# Fitting a nanobody to a bacterial E1-like protein

The target is a bacterial 2-oxoglutarate dehydrogenase complex dehydrogenase E1 component-like protein, or one domain of it: MKVLSIIEPWATLIKEGKKVIETRSWKTSYRGELYIHASNKKIKRNDAHTSELLKLIPNVPMGYGNIICKCRLVDCVYMDQEFLDMIQKDKQEFLCGEYSLGRYAWILEDVEILEKPIPAKGHLNIWNYEVSE

The starting binder is a 123-residue nanobody: QVQLQESGGGLVQAGGSLRLSCAASGQISRIRAMGWFRQAPGKEREFVALILRRGGSTYYADSVQGRFTISRDNAETTVYLQMNSLKPEDTAVYYCAAARIVASLRSKGRGYWGQGTQVTVSS

A model of the two together, with the target as the first chain:
Amino acid sequence: MKVLSIIEPWATLIKEGKKVIETRSWKTSYRGELYIHASNKKIKRNDAHTSELLKLIPNVPMGYGNIICKCRLVDCVYMDQEFLDMIQKDKQEFLCGEYSLGRYAWILEDVEILEKPIPAKGHLNIWNYEVSE
Amino acid sequence: QVQLQESGGGLVQAGGSLRLSCAASGQISRIRAMGWFRQAPGKEREFVALILRRGGSTYYADSVQGRFTISRDNAETTVYLQMNSLKPEDTAVYYCAAARIVASLRSKGRGYWGQGTQVTVSS
Repeated sequence: MKVLSIIEPWATLIKEGKKVIETRSWKTSYRGELYIHASNKKIKRNDAHTSELLKLIPNVPMGYGNIICKCRLVDCVYMDQEFLDMIQKDKQEFLCGEYSLGRYAWILEDVEILEKPIPAKGHLNIWNYEVSE
Repeated sequence: QVQLQESGGGLVQAGGSLRLSCAASGQISRIRAMGWFRQAPGKEREFVALILRRGGSTYYADSVQGRFTISRDNAETTVYLQMNSLKPEDTAVYYCAAARIVASLRSKGRGYWGQGTQVTVSS
């Protein structure tokens, strides 16, 4: 399983379909099935930005320490000025990521929530989770 | 798969009006935005207008603001571009575009595209 660790609430925003672009400073050539792991880093509930994000997922528990959903990584797009001009028109998506010149937008499709979250330790970058048979 | 079919292009005198239509079919439930781009001979494809499915917000290129109006039908399967006060510089092939992600509606984006309809504005 290919897995990406993301801190909350951004991992749960993906799971709930509120966020469909993961923003990163680095590009990837990987395409295909990608599992989302919610890291153990606790959210800052007294932060104004975090409060706005949480309004998009009211009463949804955080998935700390679990693989919570799977999706398809379908594209990795360089953030040039044209990209930034267009993404600003999508206010919800813009709120859910870090958008600036020279960063990369990882386009996610076909999010499926896992019925049973899979406990796992987070790792950097896209990492492999070994599935026992 | 999404299929887009434009109609309504043609030849018109400067100062005149045209109305373009774009009918979408296929797996349209995941489309979040539809819009129009245009490409004049020897130029890059440029943004004209878009409409968001949620909330119905509209956006226009500066060159068409106040002259063009984008709208949609109640079923949200057809998008229209009302073009008023047309100028010779509006002459181009007009492309309908649709995307699951608003940022994919770019000149080099990976959205769905129609075959285009020619608009010619004579002086």

The target's site includes a helical stretch bearing Glu82, Phe83, Met86, Ile87 and Lys89. Nearby strands offer hydrophobic Ile21 and Ile107, while Asp75, Glu109 and Asp110 supply negative charge.

Each effect described here rests on how a predicted interface is rated, so structures and outcomes alike are computed, not measured. Numbering is sequential along each chain, without an antibody scheme. Each candidate makes one swap in the parent sequence, the best design so far.

## 1. I101T

The binder's Ile101, in CDR3, rests against target Val20, Ile21 and Ile107. Should we believe a colleague who expects I101T to weaken binding?

No, predicted binding is comparable, and the parent sequence stays. Threonine keeps only Val20 as the pose shifts. New contacts, including binder Phe47 against target Glu82 and Met86, may offset the losses.

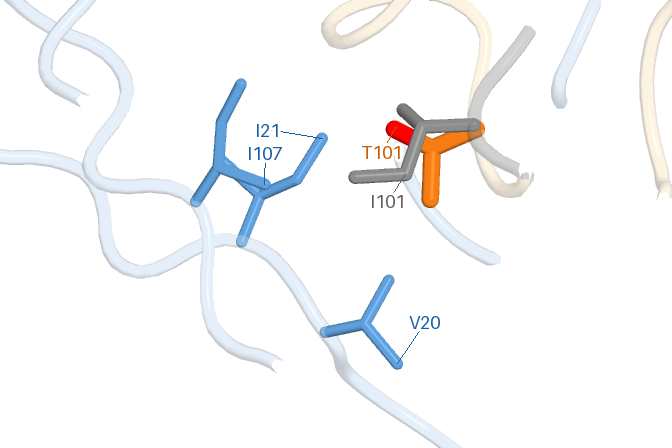
I101T is shown with the old side chain gray, the new one orange, and target Val20, Ile21 and Ile107 blue. Dashes in these pictures mark polar contacts in a single prediction; the text counts only contacts that most of the models share.

## 2. L50A

In CDR2, the binder's Leu50 lies against target Met86 and Lys89. Does L50A help or hurt?

It hurts predicted binding badly, leaving no reliable pose. Alanine's lone methyl group may be too small to support this part of the interface.

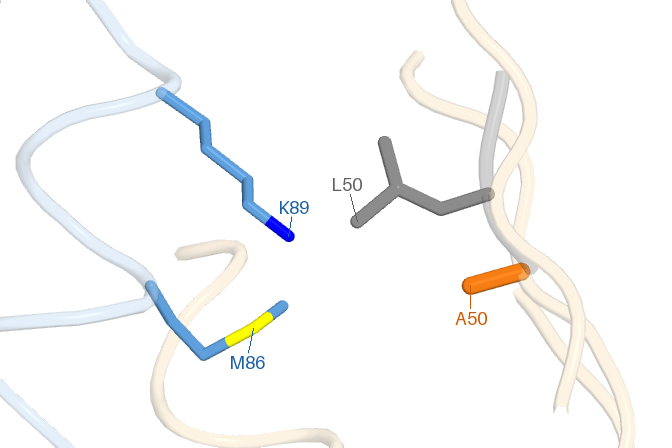
L50A is shown beside target Met86 and Lys89.

## 3. L105Q

The binder's Leu105, in CDR3, only grazes target Met86. Does L105Q undermine what the parent sequence does well?

Yes, predicted binding falls sharply, and the nanobody's placement becomes uncertain. So faint a contact hardly explains this; perhaps the leucine helps shape its own loop.

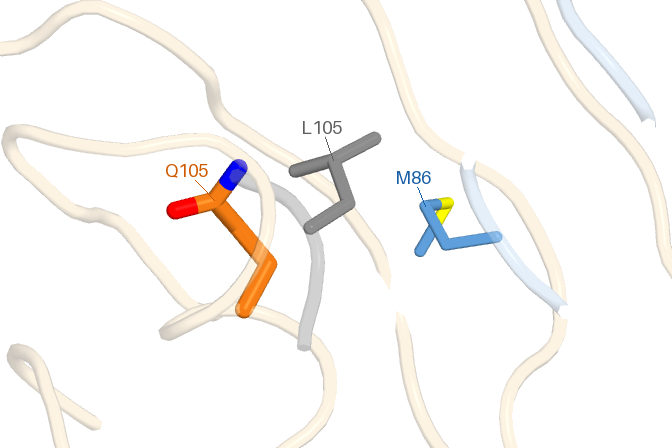
L105Q is shown beside target Met86.

## 4. R106H

The binder's Arg106, also in CDR3, leans on target Glu82 and Phe83. Is R106H expected to increase affinity?

No, little change is expected, and arginine stays. Histidine touches and hydrogen-bonds to Glu82 but leaves Phe83. With contacts also gained and lost elsewhere, the trade appears even.

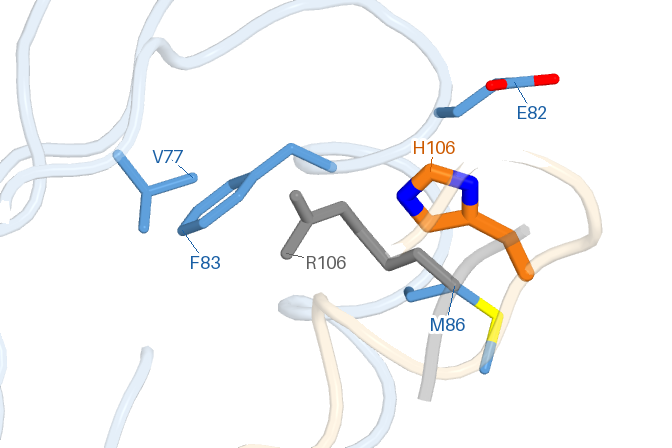
R106H is shown with target Val77, Glu82, Phe83 and Met86.

## 5. L50T

Return to the binder's Leu50, against target Met86 and Lys89. How is binding affected by L50T?

Positively, the prediction says, and the swap is carried forward. Threonine only brushes Lys89, but the pose shifts. Binder Arg30 gains a salt bridge to target Glu109, while other contacts go, including binder Arg32's bridge to target Glu93. Threonine may be small enough to allow this resettling while retaining bulk that alanine lacks.

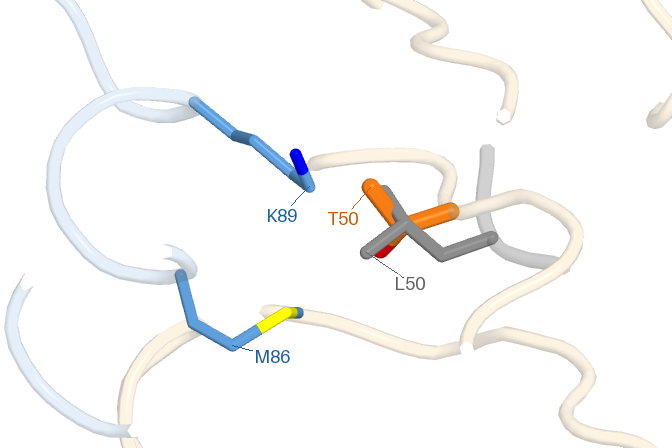
L50T is shown beside target Met86 and Lys89.

## 6. R110N

The binder's Arg110, in CDR3, forms a salt bridge with target Asp75. A colleague thinks R110N will bind more poorly; would you agree?

The prediction does, by a wide margin, and offers no dependable pose. Short, neutral asparagine probably cannot replace arginine's reach and charge.

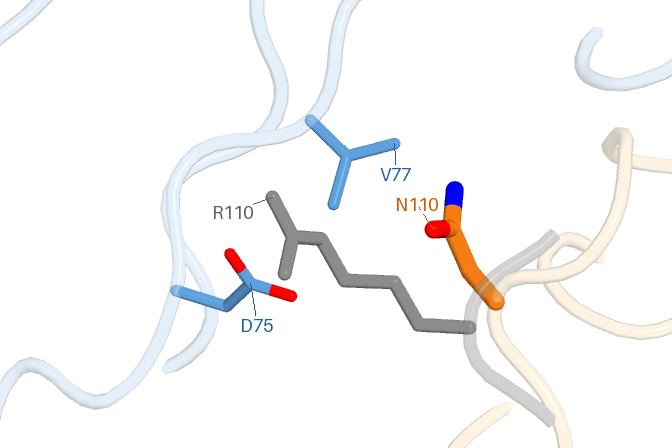
R110N is overlaid on the parent's pose beside target Asp75 and Val77.

## 7. S107T

The binder's Ser107, in CDR3, hydrogen-bonds to target Glu82 through both backbone and side chain. Is S107T a help or a hindrance?

A severe hindrance to modelled binding, with no trustworthy pose. The hydroxyl survives, so the added methyl may crowd the contact or distort the loop.

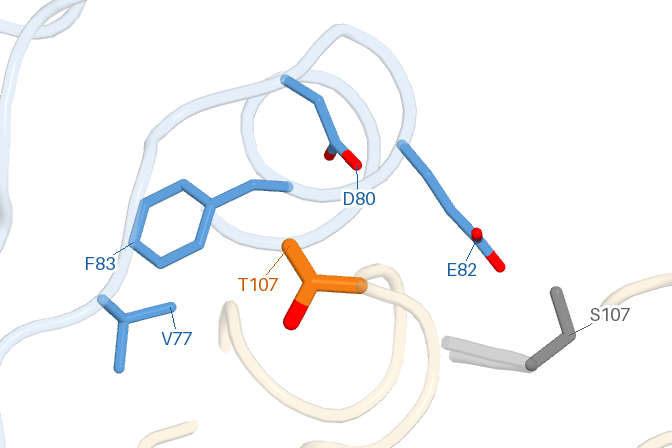
S107T is overlaid on the parent's pose near target Val77, Asp80, Glu82 and Phe83.

## 8. R54P

In CDR2, the binder's Arg54 touches target Gln92. Does R54P undercut the parent sequence?

No, it keeps pace in predicted binding, though it is not adopted. Proline makes no lasting target contact, suggesting that the arginine contributes little here.

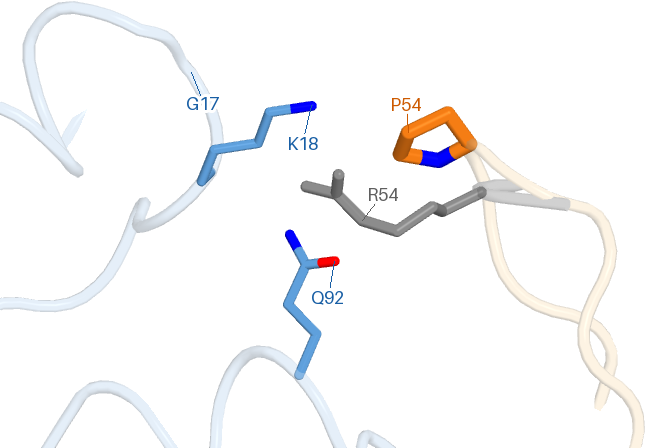
R54P is shown with target Gly17, Lys18 and Gln92.

## 9. Y59S

The binder's Tyr59, in CDR2, lies against target Lys89 and hydrogen-bonds to its backbone. Should we expect Y59S to raise affinity?

Yes, an increase is expected, and the parent sequence becomes L50T/Y59S. Serine still touches Lys89 but loses the hydrogen bond. The contacts do not explain the gain, though a smaller residue may sit more comfortably.

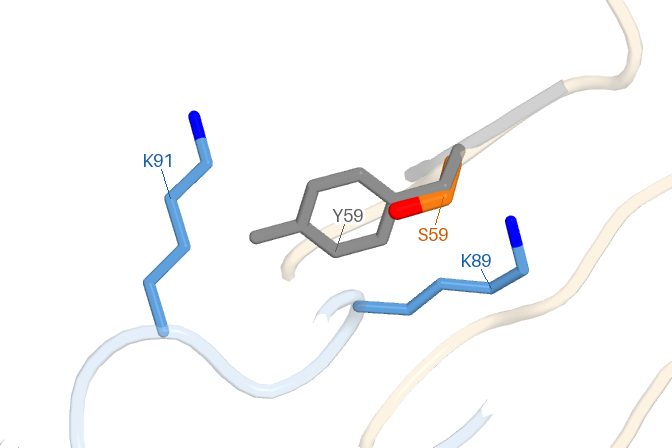
Y59S is shown beside target Lys89 and Lys91.

## 10. I101T

In this parent sequence, the binder's Ile101 nestles among target Ile21, Phe83 and Ile107. What does I101T do to binding now?

It greatly weakens predicted binding, and no convincing pose emerges. A polar hydroxyl probably suits this hydrophobic cluster poorly. The rearrangement that accompanied threonine in the starting design may be unavailable after L50T/Y59S.

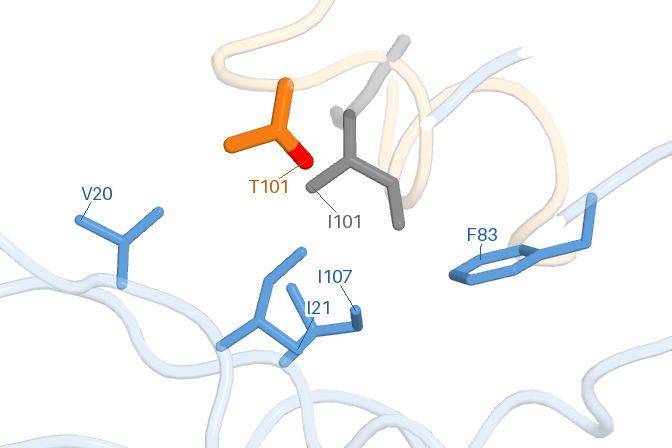
I101T is shown with target Val20, Ile21, Phe83 and Ile107.

## 11. A103G

The binder's Ala103, in CDR3, meets target Phe83 and Ile87. Is it true, as our colleague suspects, that A103G binds less well?

Yes, far less well in the prediction, which cannot place it securely. Glycine removes the methyl group and may also loosen the loop.

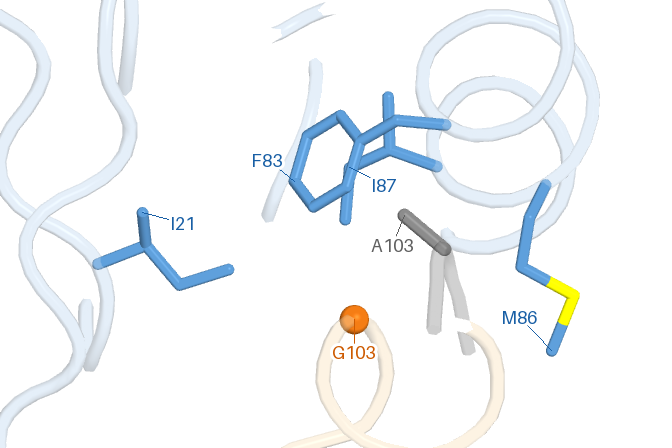
A103G is shown with target Ile21, Phe83, Met86 and Ile87.

## 12. R100I

The binder's Arg100, in CDR3, touches target Val74 and forms a salt bridge with Glu109. Will R100I help or hurt?

It hurts computed binding greatly, leaving the pose in doubt. Isoleucine offers hydrophobic surface but cannot pair with glutamate, which is the likely cost.

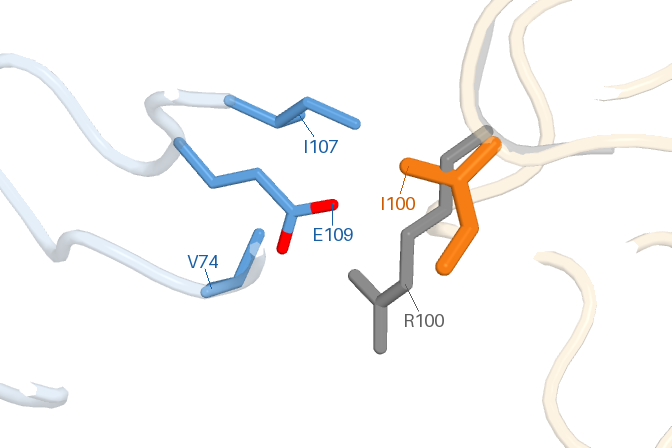
R100I is overlaid on the parent's pose near target Val74, Ile107 and Glu109.

## 13. R30Y

In CDR1, the binder's Arg30 forms salt bridges with target Glu109 and Asp110, close to the like charge of target Arg72. Does R30Y undermine the interface?

Yes, predicted binding is far worse, with no settled pose. Losing the salt bridges probably outweighs any relief from repulsion.

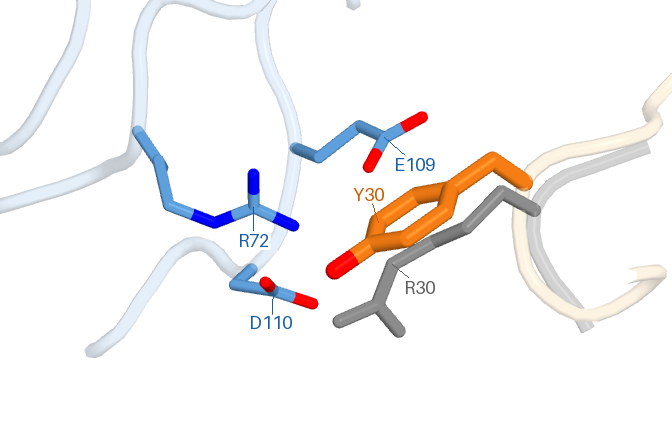
R30Y is overlaid on the parent's pose near target Arg72, Glu109 and Asp110.

## 14. R32Y

The binder's Arg32, also in CDR1, now rests on target Val20. Is higher affinity expected from R32Y?

No, a large decrease is expected, and the pose is unresolved. That contact alone does not explain it; a rigid ring may fit poorly where flexible arginine can bend.

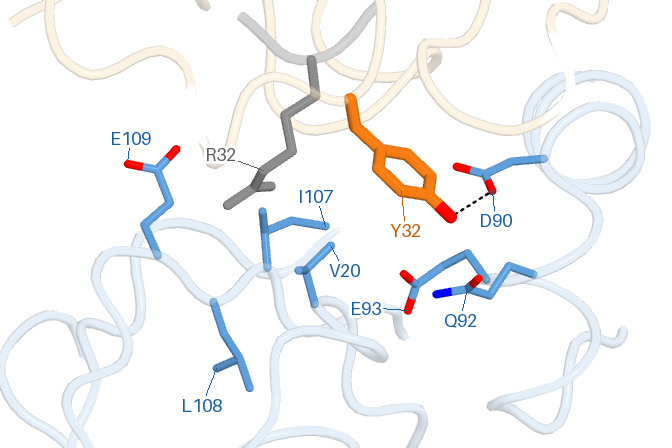
R32Y is shown with target residues including Val20, Glu93 and Leu108.

## 15. R106M

The binder's Arg106 now lies against target Glu82 and Met86. How does binding respond to R106M?

It is predicted to improve, and the swap is kept. Methionine touches only Glu82, so the contacts leave the gain unexplained. A flexible, nonpolar chain may fit better than arginine or histidine, although histidine was tried in a different parent sequence.

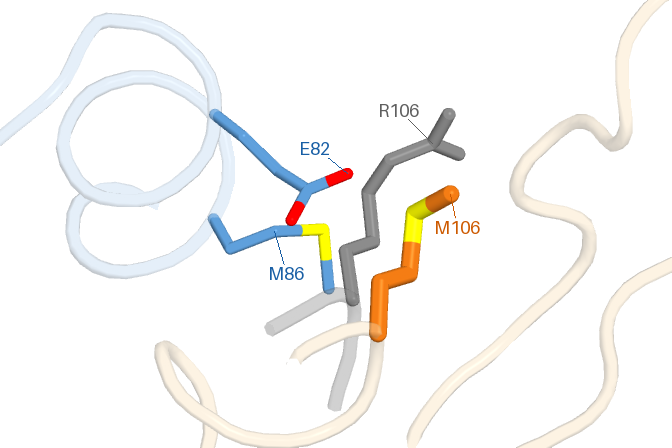
R106M is shown beside target Glu82 and Met86.

## What does this target want?

The best design overall is L50T/Y59S/R106M, with a confidently modelled interface and far better predicted binding than the start: QVQLQESGGGLVQAGGSLRLSCAASGQISRIRAMGWFRQAPGKEREFVATILRRGGSTSYADSVQGRFTISRDNAETTVYLQMNSLKPEDTAVYYCAAARIVASLMSKGRGYWGQGTQVTVSS

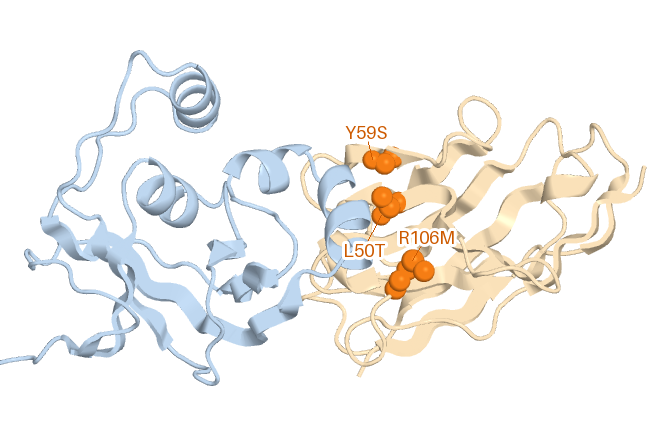
The whole complex shows the target in pale blue, the binder in pale orange and the changed side chains as orange spheres.

The predictions favor a hydrophobic CDR3 core, with binder Ile101 and Ala103 covering target Ile21, Phe83, Ile87 and Ile107, and binder Leu105 beside target Met86. Around it they favor arginines: binder Arg30 and Arg100 at target Glu109, binder Arg110 at target Asp75, and binder Arg32 near target Val20.

Along the target's helical stretch, they prefer compact threonine and serine at binder positions 50 and 59, and methionine at 106. Position 54 tolerates proline.

They disfavor replacing the four anchoring arginines, shrinking position 50 to alanine or 103 to glycine, branching Ser107 into threonine, and putting glutamine at 105. Threonine at 101 is tolerated only in the starting design, so the predictions favor keeping that position hydrophobic.